The starting design was a 126-residue nanobody (VHH), modelled with its CDR2 along a strand of the target and its CDR3 against a neighbouring helix and loops. The target was an HMA domain-containing protein from the Terrabacteria group.

Target sequence: MSEVRFLVPGMTCGHCVNAVSTELSGVPGVETVEVDLETKTVVVHGSQINPNDLIAAVDEAGYEAVGLS

Starting nanobody: QVQLVESGGGLVQAGGSLRLSCAASGRTDSLDTMGWFRQAPGKEREIVGAIATFLPLVYYADSVRGRVTISRDYAQNTVYLQMNSLKPEDTAVYYCAASKDDDPFRWSELGFYDYWGQGTQVTVSS

All structures and changes in binding described here were predicted, not measured. Numbering runs sequentially along each chain, not by an antibody scheme, and residues belong to the nanobody unless marked as the target's.

In CDR2, P56 and V58 made backbone hydrogen bonds to the target strand carrying V33 and V35. L57 sat between that strand and the helix, and L55 lay on the helix itself. In CDR3, D102 and P104 also met the helix, while F105 packed against target M11, T12, C13, V17 and L37. Framework R65 formed salt bridges with target E34 and D36.

## Trial 1

P56->L + F105->K was predicted to be severely damaging, so the starting design remained the current lead. No reliable pose emerged. Proline had rested on target S25 and phenylalanine on a largely nonpolar patch, so a looser CDR2, a charge in that patch, or both could have been responsible.

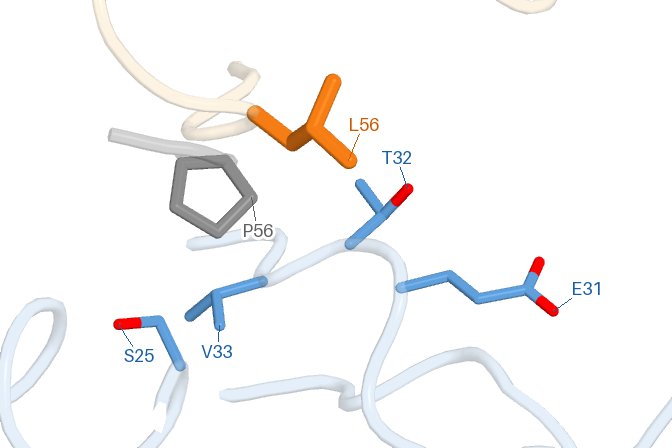
P56->L laid onto the earlier pose near target S25 and V33, with the old side chain gray, the new one orange and target residues blue. Only one of the repeated predictions is pictured each time, with dashes for its possible hydrogen bonds; the description keeps to bonds found in a majority of the models.

## Trial 2

P56->G alone scored far below the current lead and could not be placed with confidence. Glycine can make the same backbone bond to target V33, so proline's rigidity or its packing on target S25 probably mattered.

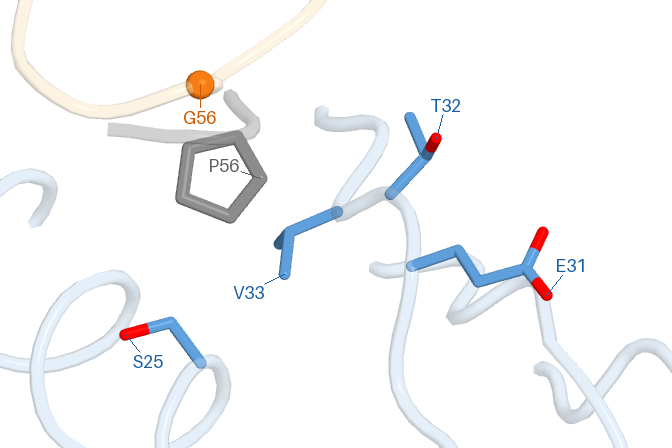
P56->G laid onto the earlier pose, with target S25, E31, T32 and V33.

## Trial 3

With L57->Q, predicted affinity was much lower. Leucine had packed against target V17, S21, V33 and V35, whereas the variant had no dependable binding geometry. A polar amide was probably costly to bury among three valines.

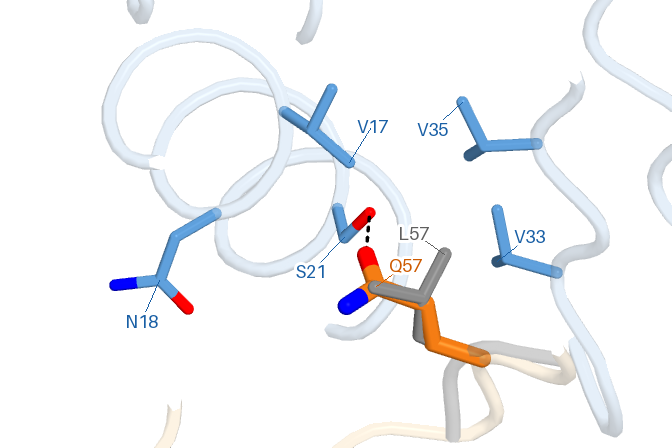
L57->Q among target V17, S21, V33 and V35.

## Trial 4

L55->G + K100->S + F112->Y was expected to be a far weaker binder, and its placement was uncertain. Only L55 had made steady contacts, with target N18 and T22. That made its loss the natural suspect, although the mutations were not separated.

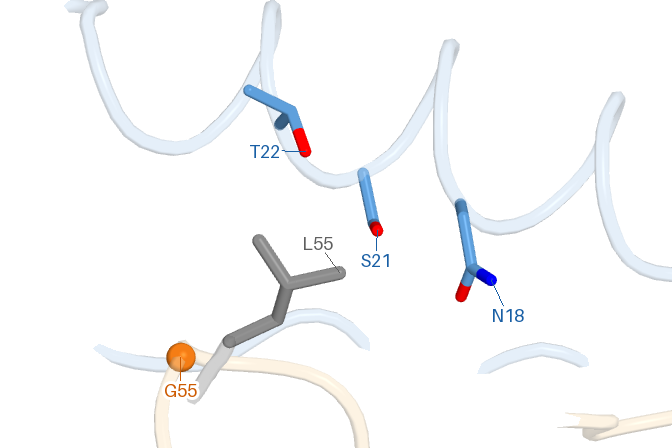
L55->G beside target N18, S21 and T22.

## Trial 5

F54->N + S108->K was predicted to be advantageous and became the current lead. In CDR3, S108 had made no lasting contact, but the longer, positive lysine formed a salt bridge with target E38. Position 54 in CDR2 engaged the target neither before nor after. The new charge pair was a plausible cause, though F54->N may have contributed indirectly.

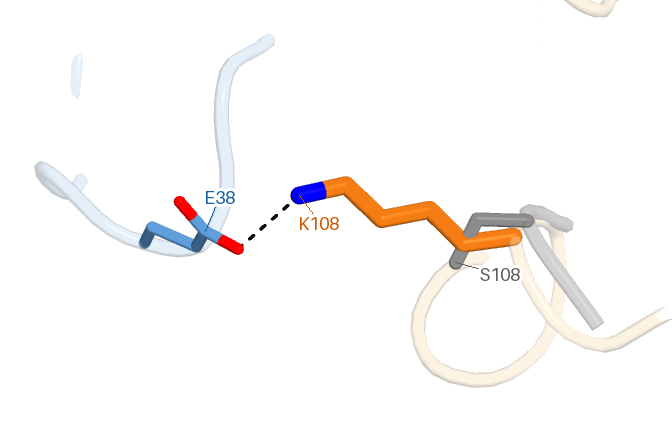
S108->K and target E38.

## Trial 6

The modelled interface deteriorated with L57->V. Of leucine's four partners, valine kept only target V35. L55 also lost its helix contacts, and P104 lost target G14. The shorter side chain apparently could not span the gap between strand and helix.

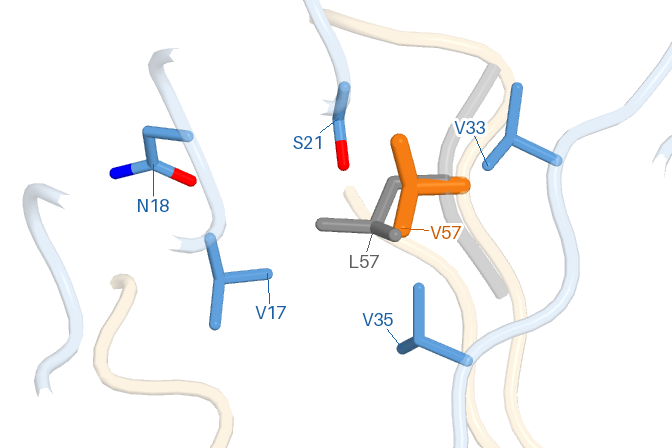
L57->V with target V17, S21, V33 and V35.

## Trial 7

L57->I scored far below the current lead. Isoleucine reached target S21 and V35 but not V17 or V33. Elsewhere, L55 lost target T22, and D102 and P104 lost target N18. Since leucine and isoleucine are isomers, shape seemed to matter: branching next to the backbone, as in valine, may have suited this site poorly.

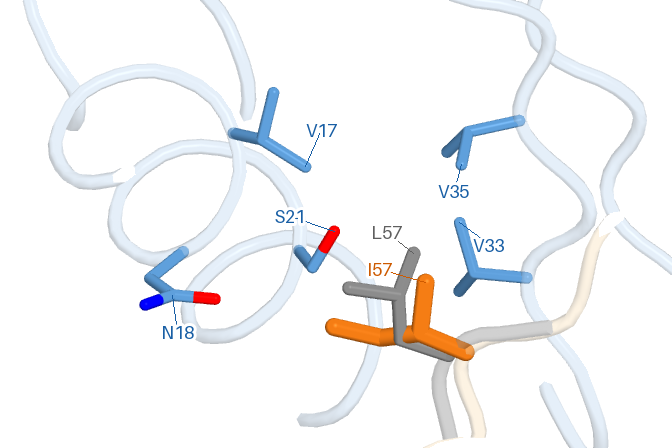
L57->I with target V17, N18, S21, V33 and V35.

## Trial 8

Predicted affinity was far lower for L55->N + L57->F + F105->I, and no convincing complex was found. Three hydrophobic contacts changed together, with a polar group replacing leucine on the helix, more bulk among the target's valines and no ring for the target loop around C13. Their effects could not be disentangled.

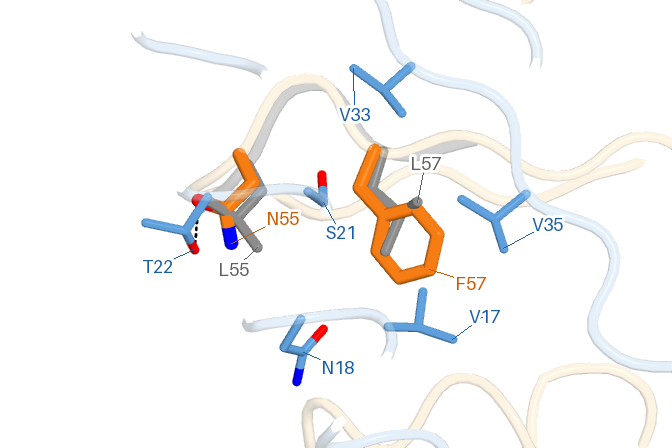
L57->F and L55->N near target V17, N18, T22 and V35.

## Trial 9

Y59->M + D102->Y + F105->M was expected to be a weaker binder. Position 59 shifted from target D36 to L37, and position 102 traded a backbone hydrogen bond to target N18 for packing. M105 kept only target C13 and G14 from the ring's broad footprint, while L55 lost its helix contacts. Flexible methionine may have covered the patch less well, but it was not tested alone.

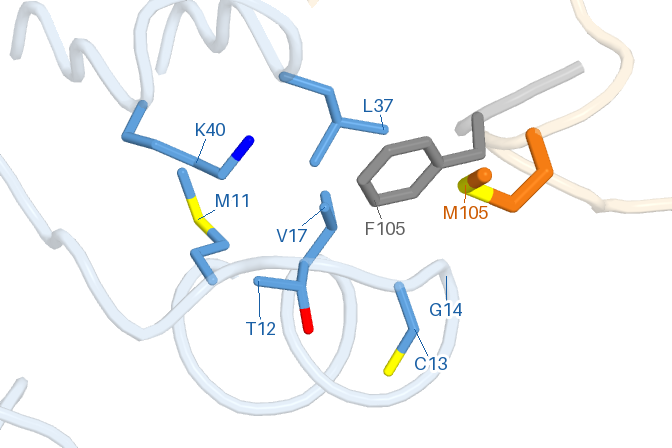
F105->M with target M11, C13, G14, V17 and L37.

## Trial 10

L55->R + L57->G + V58->P was predicted to be highly damaging, leaving the pose unresolved. V58 had hydrogen-bonded to the backbone of target V33 and V35, and proline lacks the amide hydrogen needed for such pairing. Replacing both leucines probably compounded the problem.

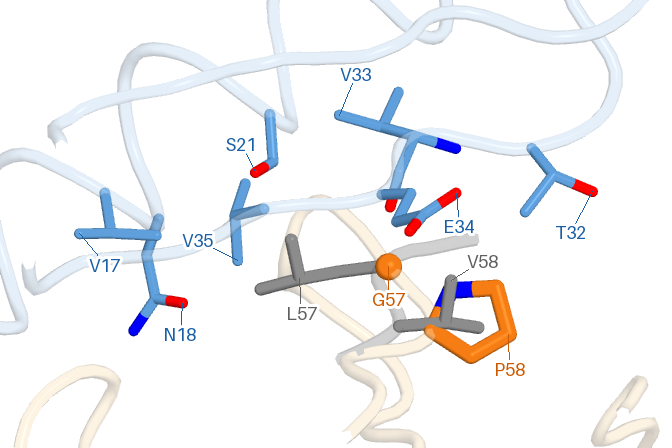
L57->G and V58->P laid onto the earlier pose, with target V17, V33, E34 and V35.

## Trial 11

With L31->I + K100->S + F105->Y, the modelled interface improved, and all three mutations were carried forward. Tyrosine kept the ring's packing on target T12, C13, V17 and L37, adding hydrogen bonds to target K40 and the backbone of target M11. Positions 31 (CDR1) and 100 (CDR3) made no steady contact in either form. The added hydroxyl was therefore the likeliest explanation, though not an isolated one.

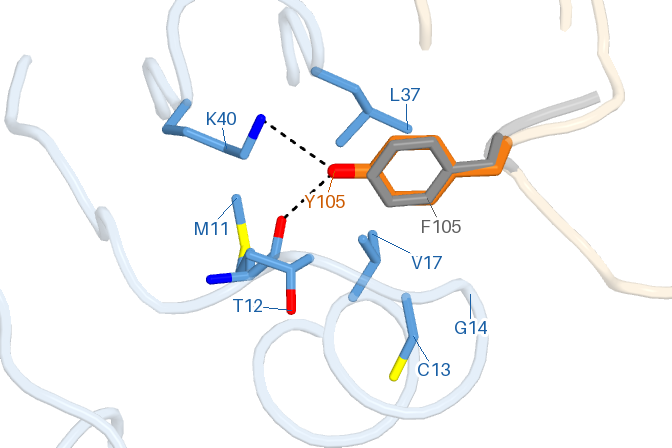
F105->Y with target M11, T12, C13, V17, L37 and K40.

## Trial 12

Y105->N + K108->R scored far below the current lead. Asparagine touched only target C13 and L37 and made neither of tyrosine's hydrogen bonds. Arginine preserved the salt bridge to target E38, which pointed to the missing ring as the more probable cause.

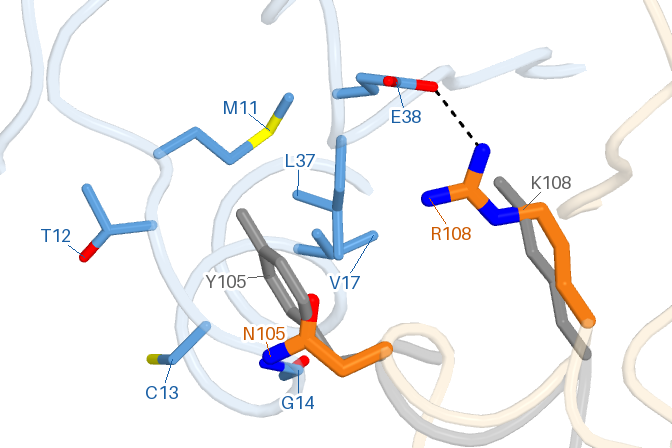
Y105->N and K108->R near target M11, C13, L37 and E38.

## Trial 13

For Y59->K + Y105->W, predicted affinity was much lower, and no trustworthy pose remained. Y59 had only grazed target V35 in the current lead, whereas Y105 had been extensively engaged. Tryptophan is larger and lacks the hydroxyl, so it may have fitted badly, although the new charge in CDR2 could also have hurt.

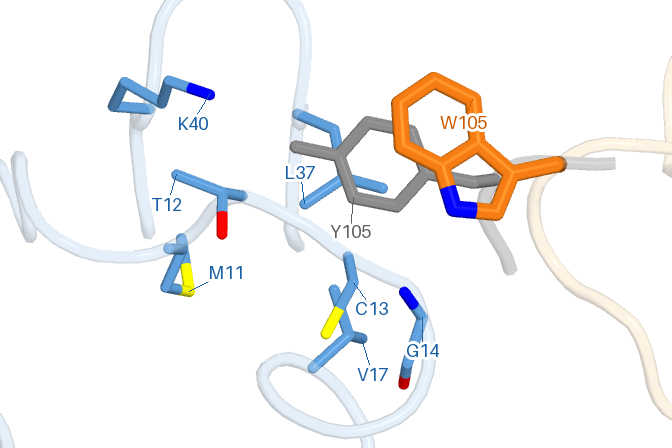
Y105->W with target M11, C13, V17, L37 and K40.

## Trial 14

R106->G was expected to be a stronger binder and took over as the current lead. Neither residue at this CDR3 position made steady target contact, and R65 lost its salt bridge to target D36, so the contacts did not explain the gain. An effect on loop conformation beside Y105 was one possibility.

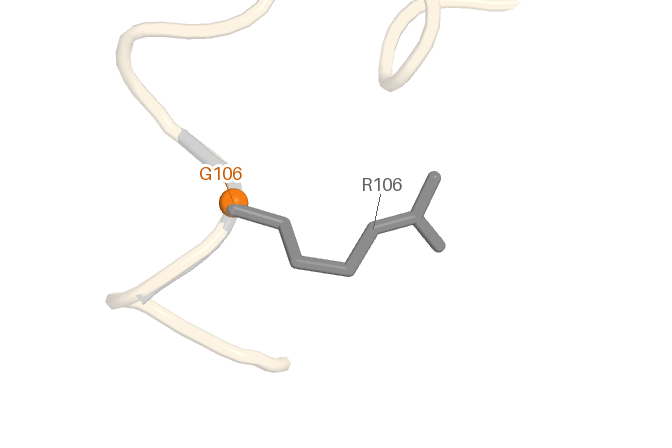
R106->G, with no target residue close enough to be drawn.

## Trial 15

The modelled interface deteriorated sharply with Y105->I. Isoleucine retained only target L37, giving up the hydrogen bond to target M11 and packing on target T12, C13 and V17. This single mutation suggested that hydrophobicity could not replace tyrosine's reach, flat ring and hydroxyl.

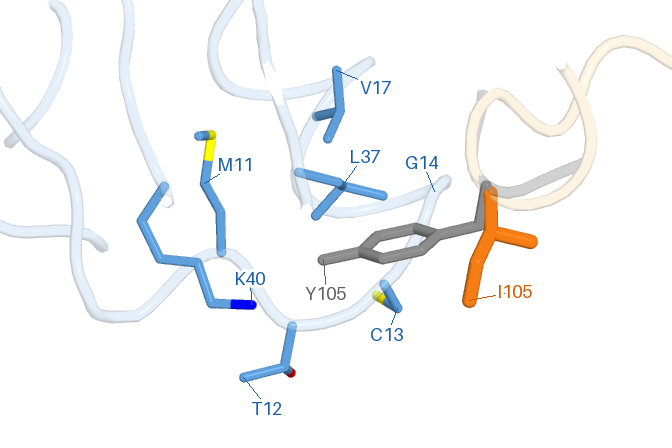
Y105->I with target M11, T12, C13, V17 and L37.

## Trial 16

Y105->F + K108->S + L110->R was predicted to be very damaging. Phenylalanine still packed on the target loops but could not hydrogen-bond to target M11, and serine lost the salt bridge to target E38. Position 110 stayed without a steady partner. The result fitted a role for those two polar interactions, though L110->R could have shared the blame.

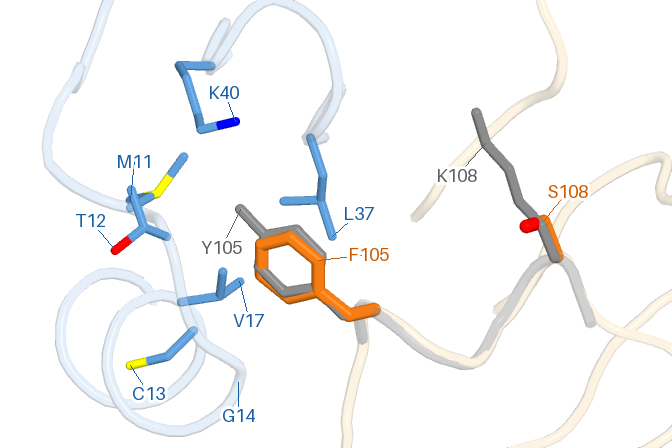
Y105->F and K108->S with target M11, C13, L37 and K40.

## Trial 17

T53->V + L55->N + G106->H scored far below the current lead. N55 exchanged leucine's packing on target N18 and T22 for a hydrogen bond to target S21. Positions 53 and 106 had no stable contacts before or after, yet Y105 lost target M11, T12 and V17. One or more of the mutations apparently disturbed it indirectly.

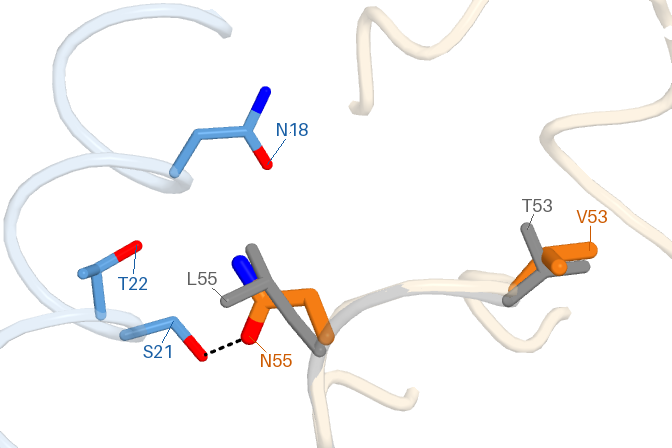
L55->N and T53->V with target N18, S21 and T22.

## Trial 18

Y59->Q + Y105->E was expected to be a much weaker binder, with no well-defined placement. Y59 had packed on target D36. At position 105, glutamate offered neither a ring nor a donor for the backbone of target M11, and its charge was probably unwelcome beside target V17 and L37.

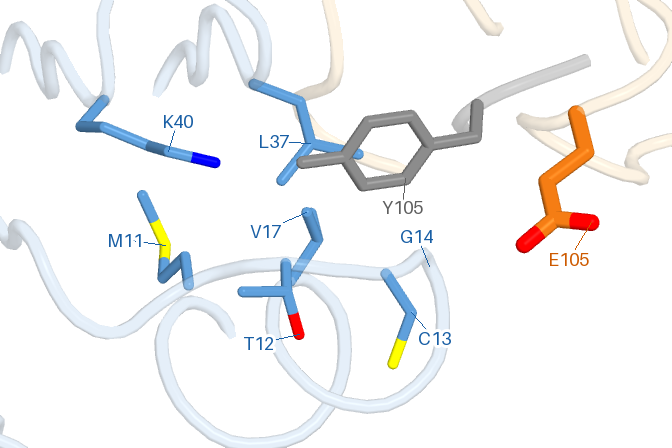
Y105->E with target M11, C13, V17, L37 and K40.

## Trial 19

Predicted affinity was far lower with L55->N + P56->N. N55 hydrogen-bonded to target N18 but no longer packed on target T22. N56 kept proline's bond to target V33 and added others to target S25 and E31. However, L57 lost target V33, V58 lost its backbone bond to target V35, and Y105 lost its bond to target M11. The new polar contacts seemed to come at the expense of more valuable ones.

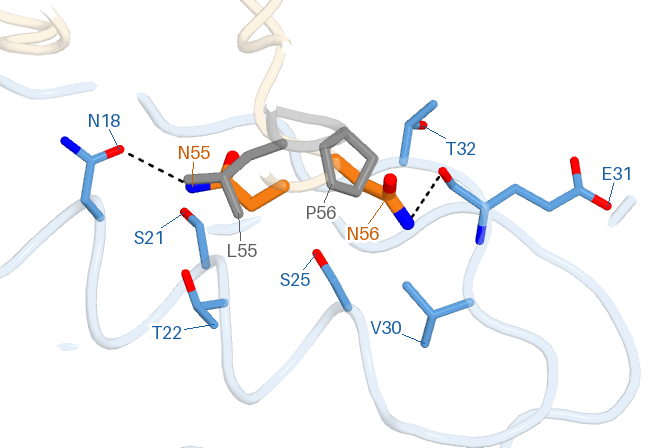
P56->N and L55->N near target N18, S21, S25, E31 and T32.

## The best design and what the target favors

The best design came from trial 14 and scored far above the start. It carried L31->I + F54->N + K100->S + F105->Y + R106->G + S108->K, and its interface was predicted with confidence.

Final nanobody: QVQLVESGGGLVQAGGSLRLSCAASGRTDSIDTMGWFRQAPGKEREIVGAIATNLPLVYYADSVRGRVTISRDYAQNTVYLQMNSLKPEDTAVYYCAASSDDDPYGWKELGFYDYWGQGTQVTVSS

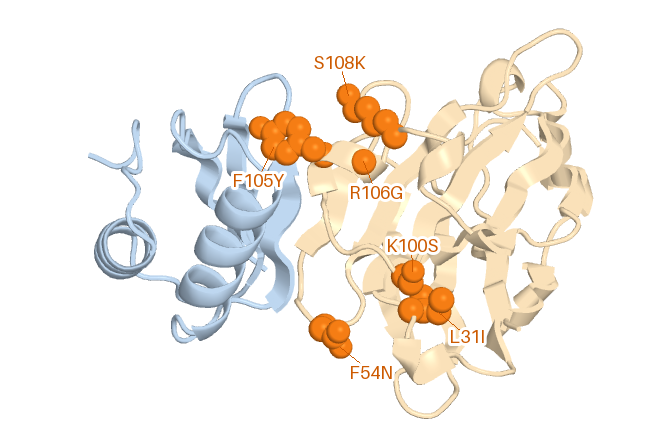
The final complex, with the target pale blue, the nanobody pale orange and side chains that differ from the start as orange spheres.

In CDR2, the predictions favored keeping the original L55 to V58 segment: a nonpolar side chain at 55 on the target helix, proline at 56, and a backbone at 58 able to pair with target V33 and V35. Leucine at 57 had the clearest support, since even valine and isoleucine lowered predicted affinity.

In CDR3, they favored tyrosine at 105, with its ring on target T12, C13, V17 and L37 and a hydrogen bond to the backbone of target M11. Its bond to target K40 did not persist. A positive side chain at 108 facing target E38 also appeared useful, though it was never tested alone, and glycine was preferred to arginine at 106. D102 and P104 on the helix, with Y60 and R65 at target E34, provided supporting contacts.

The predictions argued against shortening, reshaping or adding polarity to L57, loosening P56, interrupting the strand pairing, or putting a nonaromatic residue at 105. Extra hydrogen bonds accompanied a predicted gain only where the existing packing and backbone pairing largely survived.